A tryptophan on one of the target's strands stood out at this site, offering a broad aromatic face to the binder. Beside it lay a helical surface with small alanines and a second tryptophan, and charged residues, mostly acidic, lined the edges. The target was a HicB-like antitoxin domain-containing protein from a toxin-antitoxin system, and the binder was a 123-residue nanobody.

Target sequence: MPHYLIEIFWSDEDDGYIATVPDLPGCSAWGKTQTEAAREIEPAMTAWIDACRKSGDPIPNPSTQARQAA

Starting nanobody: QVQLQESGGGLVQAGGSLRLTCALSERTSSIQVLGWFRQPPGKEREFVASLILRGGVPHYTDSVKGRFTISRDNAENTLYLQMNSLKTEDTAVYYCAATKFFTLNKEAFVKYWGQGTQVTVSS

Predicted complex (target, then binder):
């Protein structure tokens, strides 16, 4: 597993914490707490990469510019 | 809001087959995973199957693996669940589910629910 930046923030709309991975577009997970969101994003990243491979797409590199998408 | 409408439920003898259909009211790019949950009589709603839209990646709960197939018509905004070799324990209300998150194995992750369709498997 490459070392991707993970961002965690509270969402009023989803009534919980959202973990996102800026270098993996659309890869996100939900948790009741920050710790739970961090736990859930790990299998989400694995699933995202597996789906990317099955689509035949190149897996994105962890960018030194991962924070530019904020 | 995305609305989900299930159809295709009914009464079937054990060993039989049914195909459930879920129509989505509109195409939306925010939905990442579609799936099916079910609520057996007197029990909590439980995960059945999910389909990660990118790459068409399916996941199944162990009790339906090899008997159920989840699929999608990309052009029609339609999700399917083909249920073969049905057992009496498959009797439940089946719900279509959608999420913007990249996991759909728990009720808490579901963003949009359908109204449900009854499947009854008789011996």
């Amino acid at each position: 597993m490459p070392h991707y930046l993970i961002e965690i923030f509270w969402s009023d709309e989803d009534d919980g914490y959202i973990a996102t991975v800026p270098d993996l577009p659309g890869c996100s997970a939900w948790g009741k707490t920050q710790t739970e969101a961090a736990r859930e994003i790990e299998p989400a990243m694995t699933a995202w990469i597996d789906a990317c491979r099955k689509s035949g797409d190149p897996i994105p590199n962890p960018s030194t510019q991962a924070r530019q998408a904020a | 809001q995305v609305q989900l409408q299930e159809s295709g439920g009914g009464l079937v003898q054990a060993g039989g087959s049914l195909r459930l259909t879920c129509a989505l009211s509109e195409r939306t790019s925010s939905i990442q995973v579609l799936g099916w949950f079910r609520q057996p009589p007197g029990k909590e709603r439980e995960f059945v199957a999910s389909l990660i839209l990118r790459g068409g990646v399916p996941h199944y709960t162990d009790s339906v693996k090899g008997r159920f197939t989840i699929s999608r018509d990309n052009a029609e905004n339609t999700l399917y669940l083909q249920m073969n070799s049905l057992k009496t324990e498959d009797t439940a209300v089946y719900y279509c589910a959608a999420t913007k998150f990249f996991t759909l194995n728990k009720e808490a992750f579901v963003k949009y629910w359908g109204q449900g369709t009854q499947v009854t498997v008789s011996s």

Residues are numbered sequentially along each chain, not by an antibody scheme. All structures and binding outcomes here were predicted by computation, and none was measured.

At the start, the binder's CDR3 lay across the target's strands around W30 and reached the helix carrying A47 and W48, while CDR2 met that helix from W48 onward.

## Trial 1: position 101

When F to L at position 101 was introduced into the starting design, predicted binding declined. In CDR3, F101 had rested against the target's D14, I18, S28, A29 and W30. Leucine kept S28, A29 and W30 but no longer reached D14 or I18, suggesting that it was too small to cover this patch. Elsewhere, the binder's K100 lost its salt bridge to target D14 and its R54 left target A51, while its Q32 gained a hydrogen bond to the backbone of target G26.

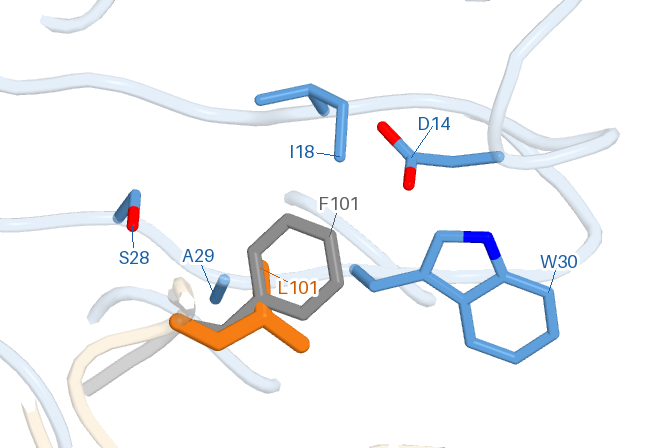
F to L at position 101, with the old side chain in gray, the new one in orange, and target D14, I18, S28, A29 and W30 in blue. The close-ups each come from a single predicted structure, whose polar contacts are dashed; a bond that most other predictions lack is treated as absent in the text.

## Trial 2: positions 101 and 103

With F to Y at position 101 and T to I at position 103, the modelled interaction suffered. Tyrosine preserved the packing on target I18, S28, A29 and W30 and hydrogen-bonded to D14. At 103, threonine had rested on target A44, whereas isoleucine met P43. The hydroxyl may have been costly to bury, or the isoleucine may have fitted poorly, but the paired replacements could not be separated. The starting design remained the running best.

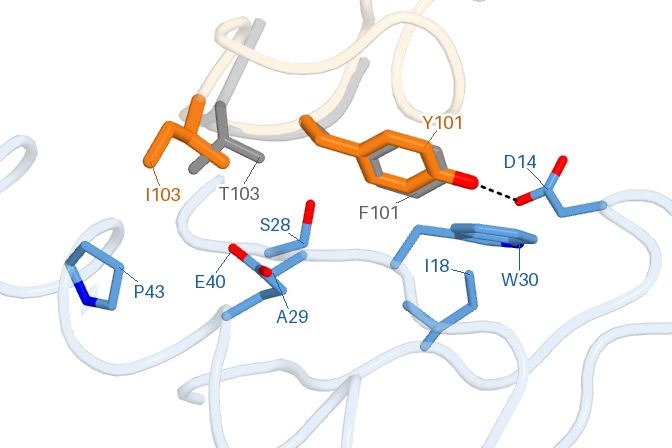
F to Y at position 101 and T to I at position 103, with target D14, I18, S28, A29, W30, E40 and P43.

## Trial 3: positions 108 and 109

The change was A to P at position 108 with F to E at position 109, and the predicted hold on the target was tighter. Proline lay against target W30, as alanine had. Glutamate gave up phenylalanine's packing on W30 and E40 and put a negative charge near E40, which would ordinarily be unfavorable. The binder's K106 newly leaned on W30, while its K111 lost a salt bridge to target D14.

Proline may have stiffened the loop, and K106 may have covered some of the vacated surface, but the contacts did not clearly explain the gain. Both replacements were carried forward.

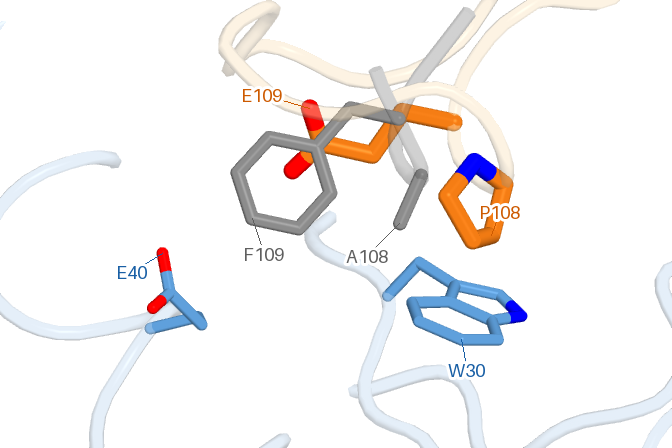
A to P at position 108 and F to E at position 109, with target W30 and E40.

## Trial 4: position 105

For predicted binding, N to T at position 105 was of little consequence. This CDR3 asparagine had only grazed target E40, and threonine made no lasting contact, so there was apparently little to lose. The running best kept N105.

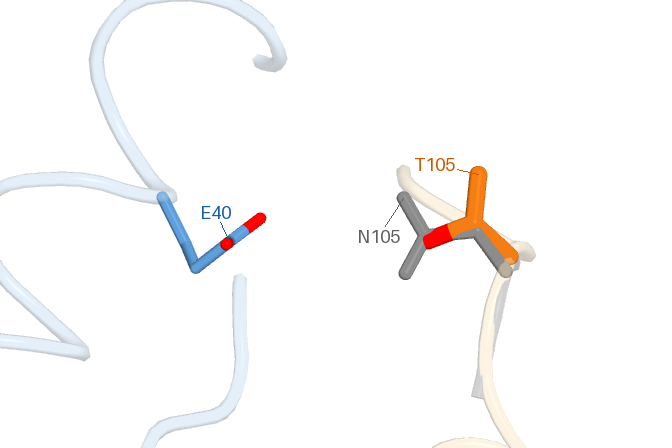
N to T at position 105, with target E40.

## Trial 5: position 54

When R to I at position 54 entered the running best, computed binding declined. In CDR2, arginine had lain along target W48, A51 and C52 and ended in a salt bridge with target D57. Isoleucine touched only A51, although the binder's F102 gained contact with target A44. A short, uncharged side chain probably could not replace arginine's combination of reach and charge here, and R54 stayed.

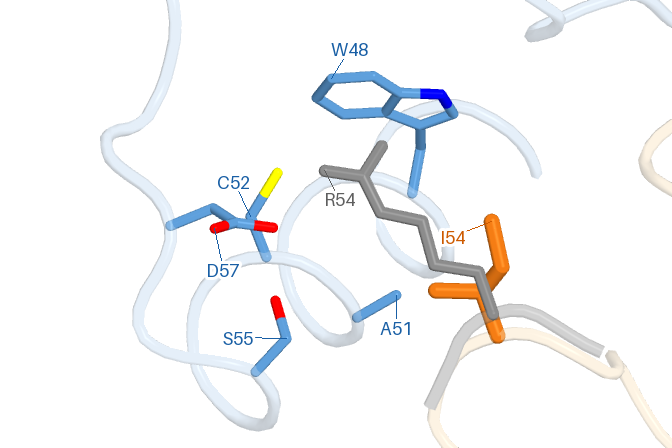
R to I at position 54, with target W48, A51, C52, S55 and D57.

## Trial 6: positions 108 and 111

The predicted interaction was essentially unaffected by P to E at position 108 together with K to N at position 111. Glutamate still rested on target W30, as alanine and proline had. Asparagine dropped the lysine's salt bridge to target E13 and merely brushed D14. Unless the effects cancelled, neither the proline ring nor this salt bridge was essential. Neither replacement was kept.

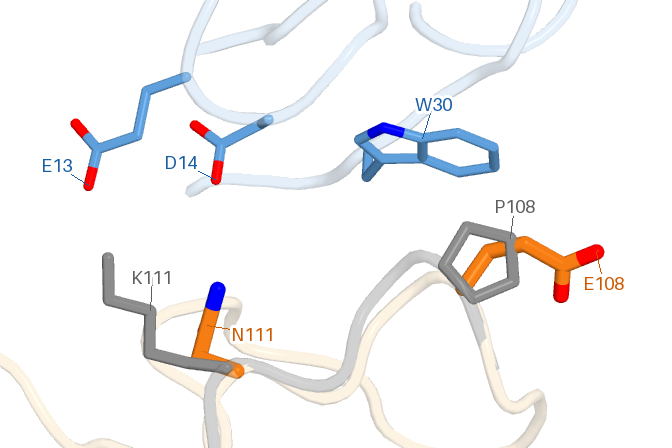
P to E at position 108 and K to N at position 111, with target E13, D14 and W30.

## Trial 7: positions 57 and 102

Replacing V with D at position 57 and F with W at position 102 tightened the modelled hold. The binder's V57 in CDR2 had scarcely reached target K54, whereas aspartate formed a salt bridge with it. In CDR3, F102 had packed against target A47 and W48 and made a backbone-to-backbone hydrogen bond with S28. Tryptophan retained these, extended the packing to C27, A44 and A51, and hydrogen-bonded to the backbone of G26. Meanwhile, the binder's R54 came away from target W48 and C52.

The larger ring seemed to fill the space between strand and helix, where alanines leave room, and it brought an NH that phenylalanine lacks. The new charge pair was also a plausible contributor, so neither replacement could take sole credit. Both joined the running best.

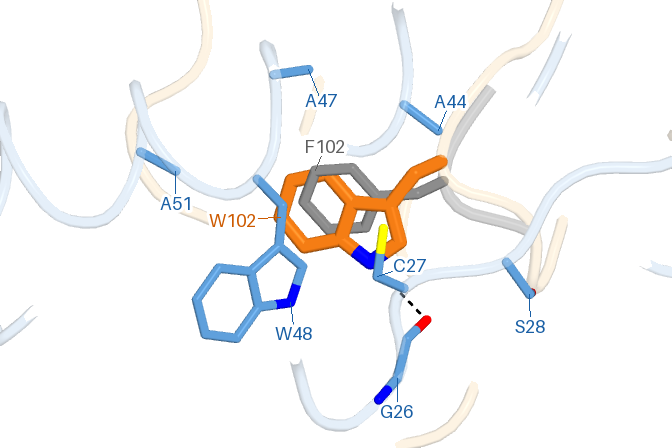
F to W at position 102, with target G26, C27, S28, A44, A47, W48 and A51.

## Trial 8: position 33

For predicted binding, V to I at position 33 was beneficial. Neither side chain at this CDR1 position made lasting contact with the target, so the contacts offered no explanation. The extra methylene might have helped support the binding loops from within the nanobody, though that was conjecture. I33 was carried forward.

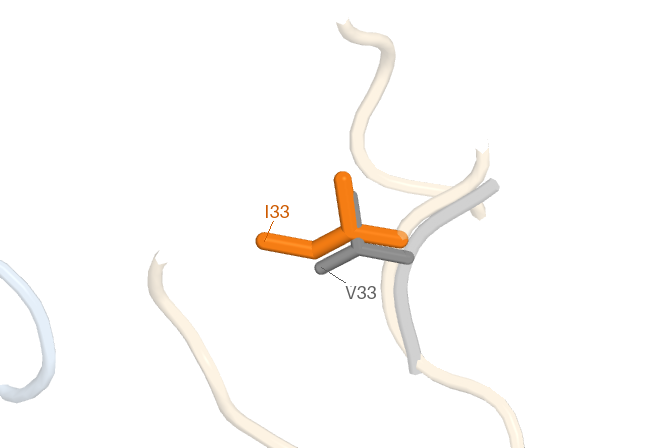
V to I at position 33, with no target residue near enough to be drawn.

## Trial 9: positions 54 and 56

When R to I at position 54 and G to D at position 56 were introduced together, predicted binding fell sharply. Isoleucine traded the salt bridge with target D57 for packing on A51. The binder's G56 had lightly touched target K54, and aspartate found no steady partner. The pair removed a positive charge from CDR2 and added a negative one, which may have suited the approach to target D57 poorly. Both were discarded.

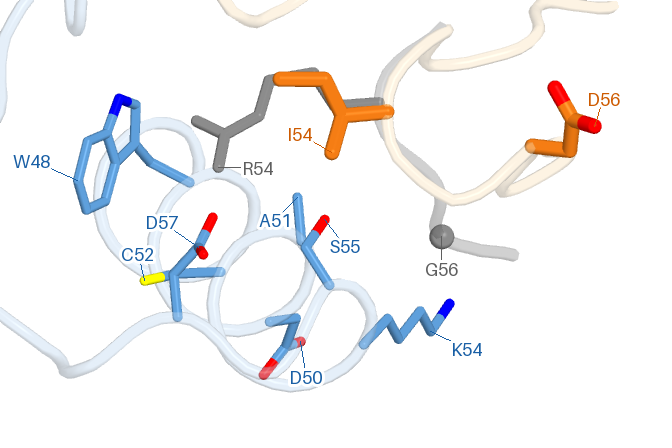
R to I at position 54 and G to D at position 56, with target W48, D50, A51, C52, K54, S55 and D57.

## Trial 10: position 55

The computed interaction suffered with G to K at position 55. This CDR2 glycine had initially made a backbone hydrogen bond to target S55, but had no steady contact in the running best. Lysine only skimmed target K54 and S55. It may have brought like charges too close, or strained a turn that needed glycine's flexibility. G55 was retained.

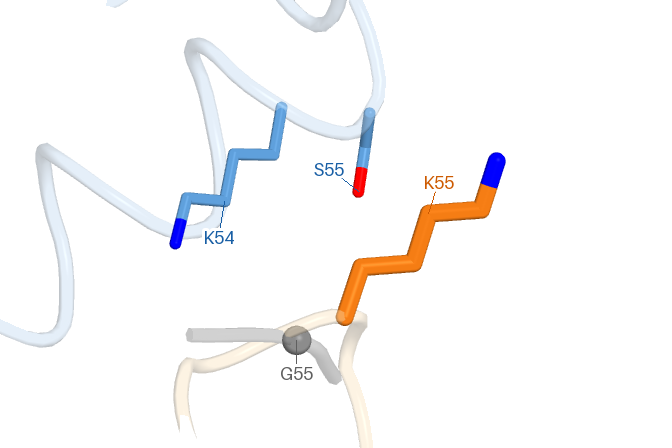
G to K at position 55, with target K54 and S55.

## Trial 11: positions 32 and 54

The change was Q to K at position 32 with R to I at position 54, and the predicted hold was neither tighter nor looser. In CDR1, lysine grazed target G26, where glutamine had made no steady contact. Isoleucine again lost the salt bridge to target D57 and rested on A51. The cost of losing arginine thus appeared to depend on the rest of the binder. The added lysine restored the net charge and may have compensated, but its faint contact did not explain the result. The running best was unchanged.

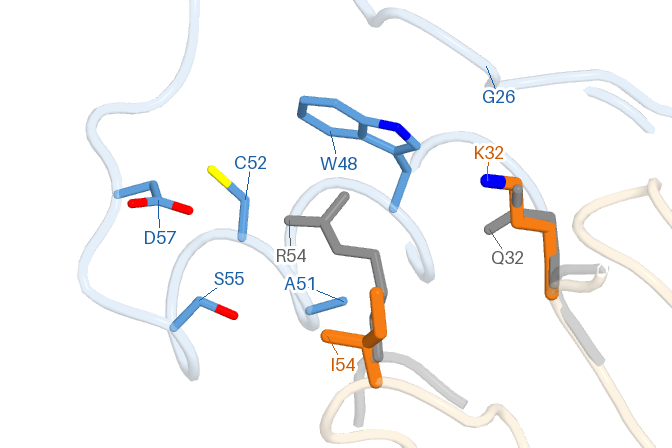
Q to K at position 32 and R to I at position 54, with target G26, W48, A51, C52, S55 and D57.

## Trial 12: position 54

For modelled binding, R to Y at position 54 was very harmful. The salt bridge to target D57 disappeared, tyrosine hardly touched A51, and the binder shifted on the target. Since isoleucine had been tolerated in one setting, lost charge was probably only part of the cause, and the rigid ring may also have fitted badly against the helix. R54 stayed.

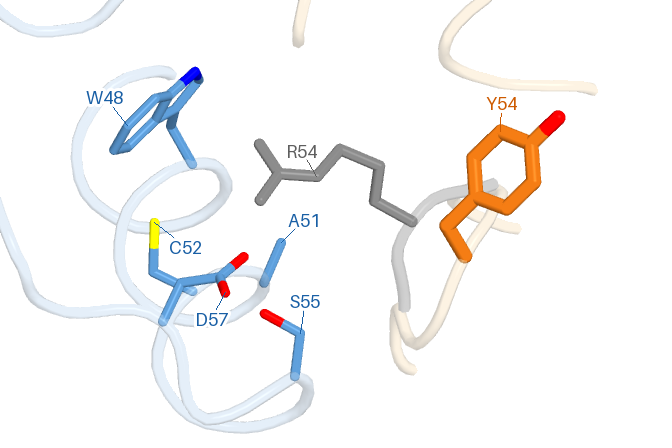
R to Y at position 54, with target W48, A51, C52, S55 and D57.

## Trial 13: position 32

When Q to K at position 32 was introduced alone, predicted binding held steady. Lysine again just brushed target G26, and the binder's R54 regained contact with target C52. With no benefit of its own, K32 offered no simple explanation for the tolerance of isoleucine in trial 11. It was not adopted.

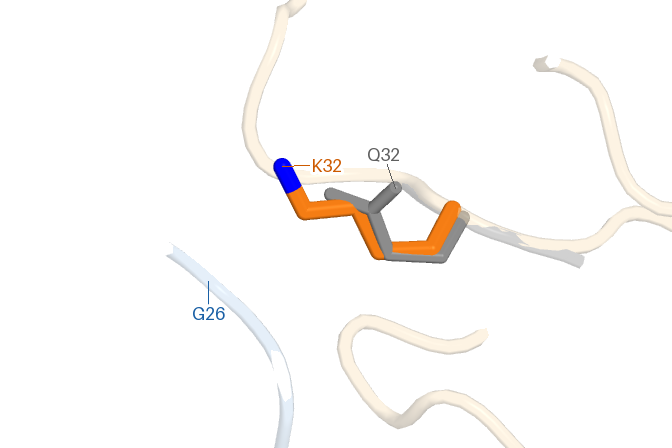
Q to K at position 32, with target G26.

## Trial 14: position 56

The modelled interaction was essentially unaffected by G to D at position 56 alone. Glycine's light touch on target K54 was lost, aspartate made no steady contact, and the binder's R54 again met target C52. This suggested that the large drop in trial 9 came from losing arginine, either by itself or in combination with the aspartate. The running best kept G56.

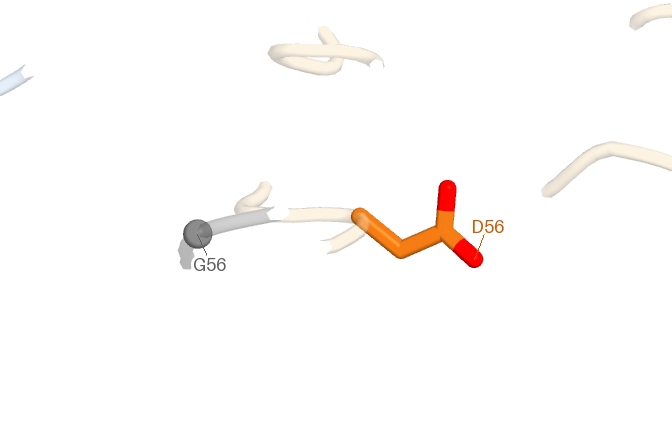
G to D at position 56, with the old binder overlaid on the new pose and no target residue near enough to be drawn.

## Trial 15: position 57

Replacing D with Y at position 57 made the predicted hold far looser. Tyrosine packed against target K54 but could not reproduce the salt bridge made by the binder's aspartate. Charge pairing appeared to be worth more here than aromatic contact, although tyrosine's bulk may have added to the loss. The binder's D57 was retained.

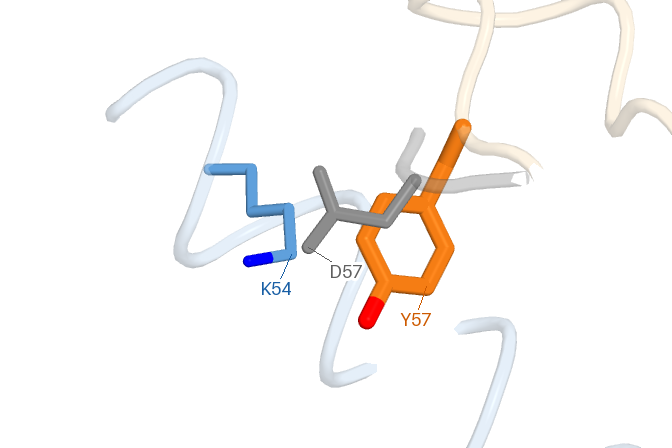
D to Y at position 57 beside target K54, with the old binder overlaid on the new pose.

## Trial 16: positions 53 and 54

For computed binding, L to P at position 53 with R to I at position 54 was very harmful. Neither leucine nor proline made steady contact with the target. Isoleucine lost the salt bridge to target D57 and scarcely reached A51, and the binder moved on the target. Proline may have distorted the CDR2 backbone, but its effect could not be separated from the loss of arginine. Neither replacement was kept.

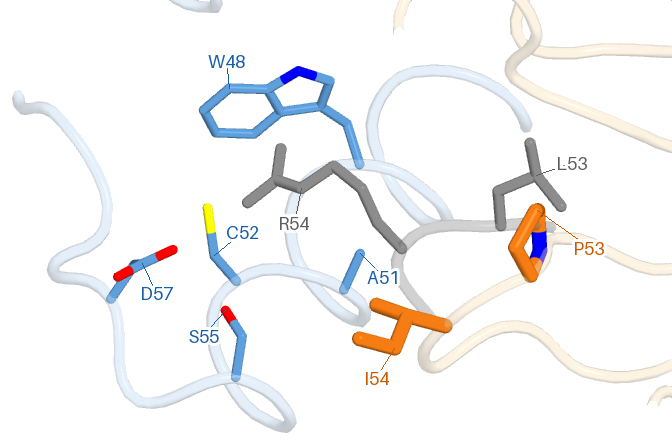
L to P at position 53 and R to I at position 54, with target W48, A51, C52, S55 and D57.

## The design and its target

The best design overall was the one from trial 8, carrying I33, D57, W102, P108 and E109. It was predicted to bind far better than the starting nanobody, with a confidently modelled interface.

Final nanobody: QVQLQESGGGLVQAGGSLRLTCALSERTSSIQILGWFRQPPGKEREFVASLILRGGDPHYTDSVKGRFTISRDNAENTLYLQMNSLKTEDTAVYYCAATKFWTLNKEPEVKYWGQGTQVTVSS

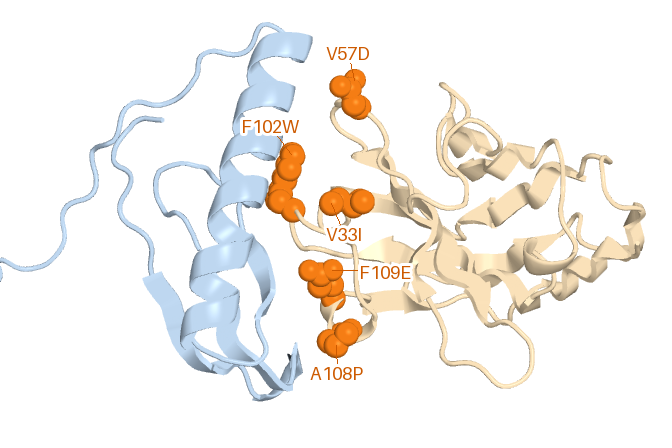
The final complex, with the target in pale blue, the binder in pale orange, and side chains that differ from the start as orange spheres.

The predictions favored an aromatic core in CDR3: phenylalanine at 101 over target I18, S28, A29 and W30, and tryptophan at 102 reaching from G26 and S28 to the helix around A47 and W48. Beside them, the binder's T103 rested on target P43 and A44, and its K106 and P108 lay against W30. Isoleucine was preferred to valine at 33, despite making no steady target contact.

Around that core, the favored design paired opposite charges. The binder's R54 met target D57, and the binder's D57 met target K54. Its K100 paired with target D14 and its K106 with E36 and E40, although neither lysine was varied. Its E109 remained near target E40 and was never tested alone, so that like-charge pairing should not be read as desirable.

Binder positions 32, 56 and 105 tolerated the replacements tried, as did 108 and 111 together. The predictions argued against leucine at 101, Y101 combined with I103, lysine at 55, and tyrosine at 54 or 57. Isoleucine at 54 was tolerated only alongside K32, so the models favored keeping a long, positive side chain there and an acidic one at 57.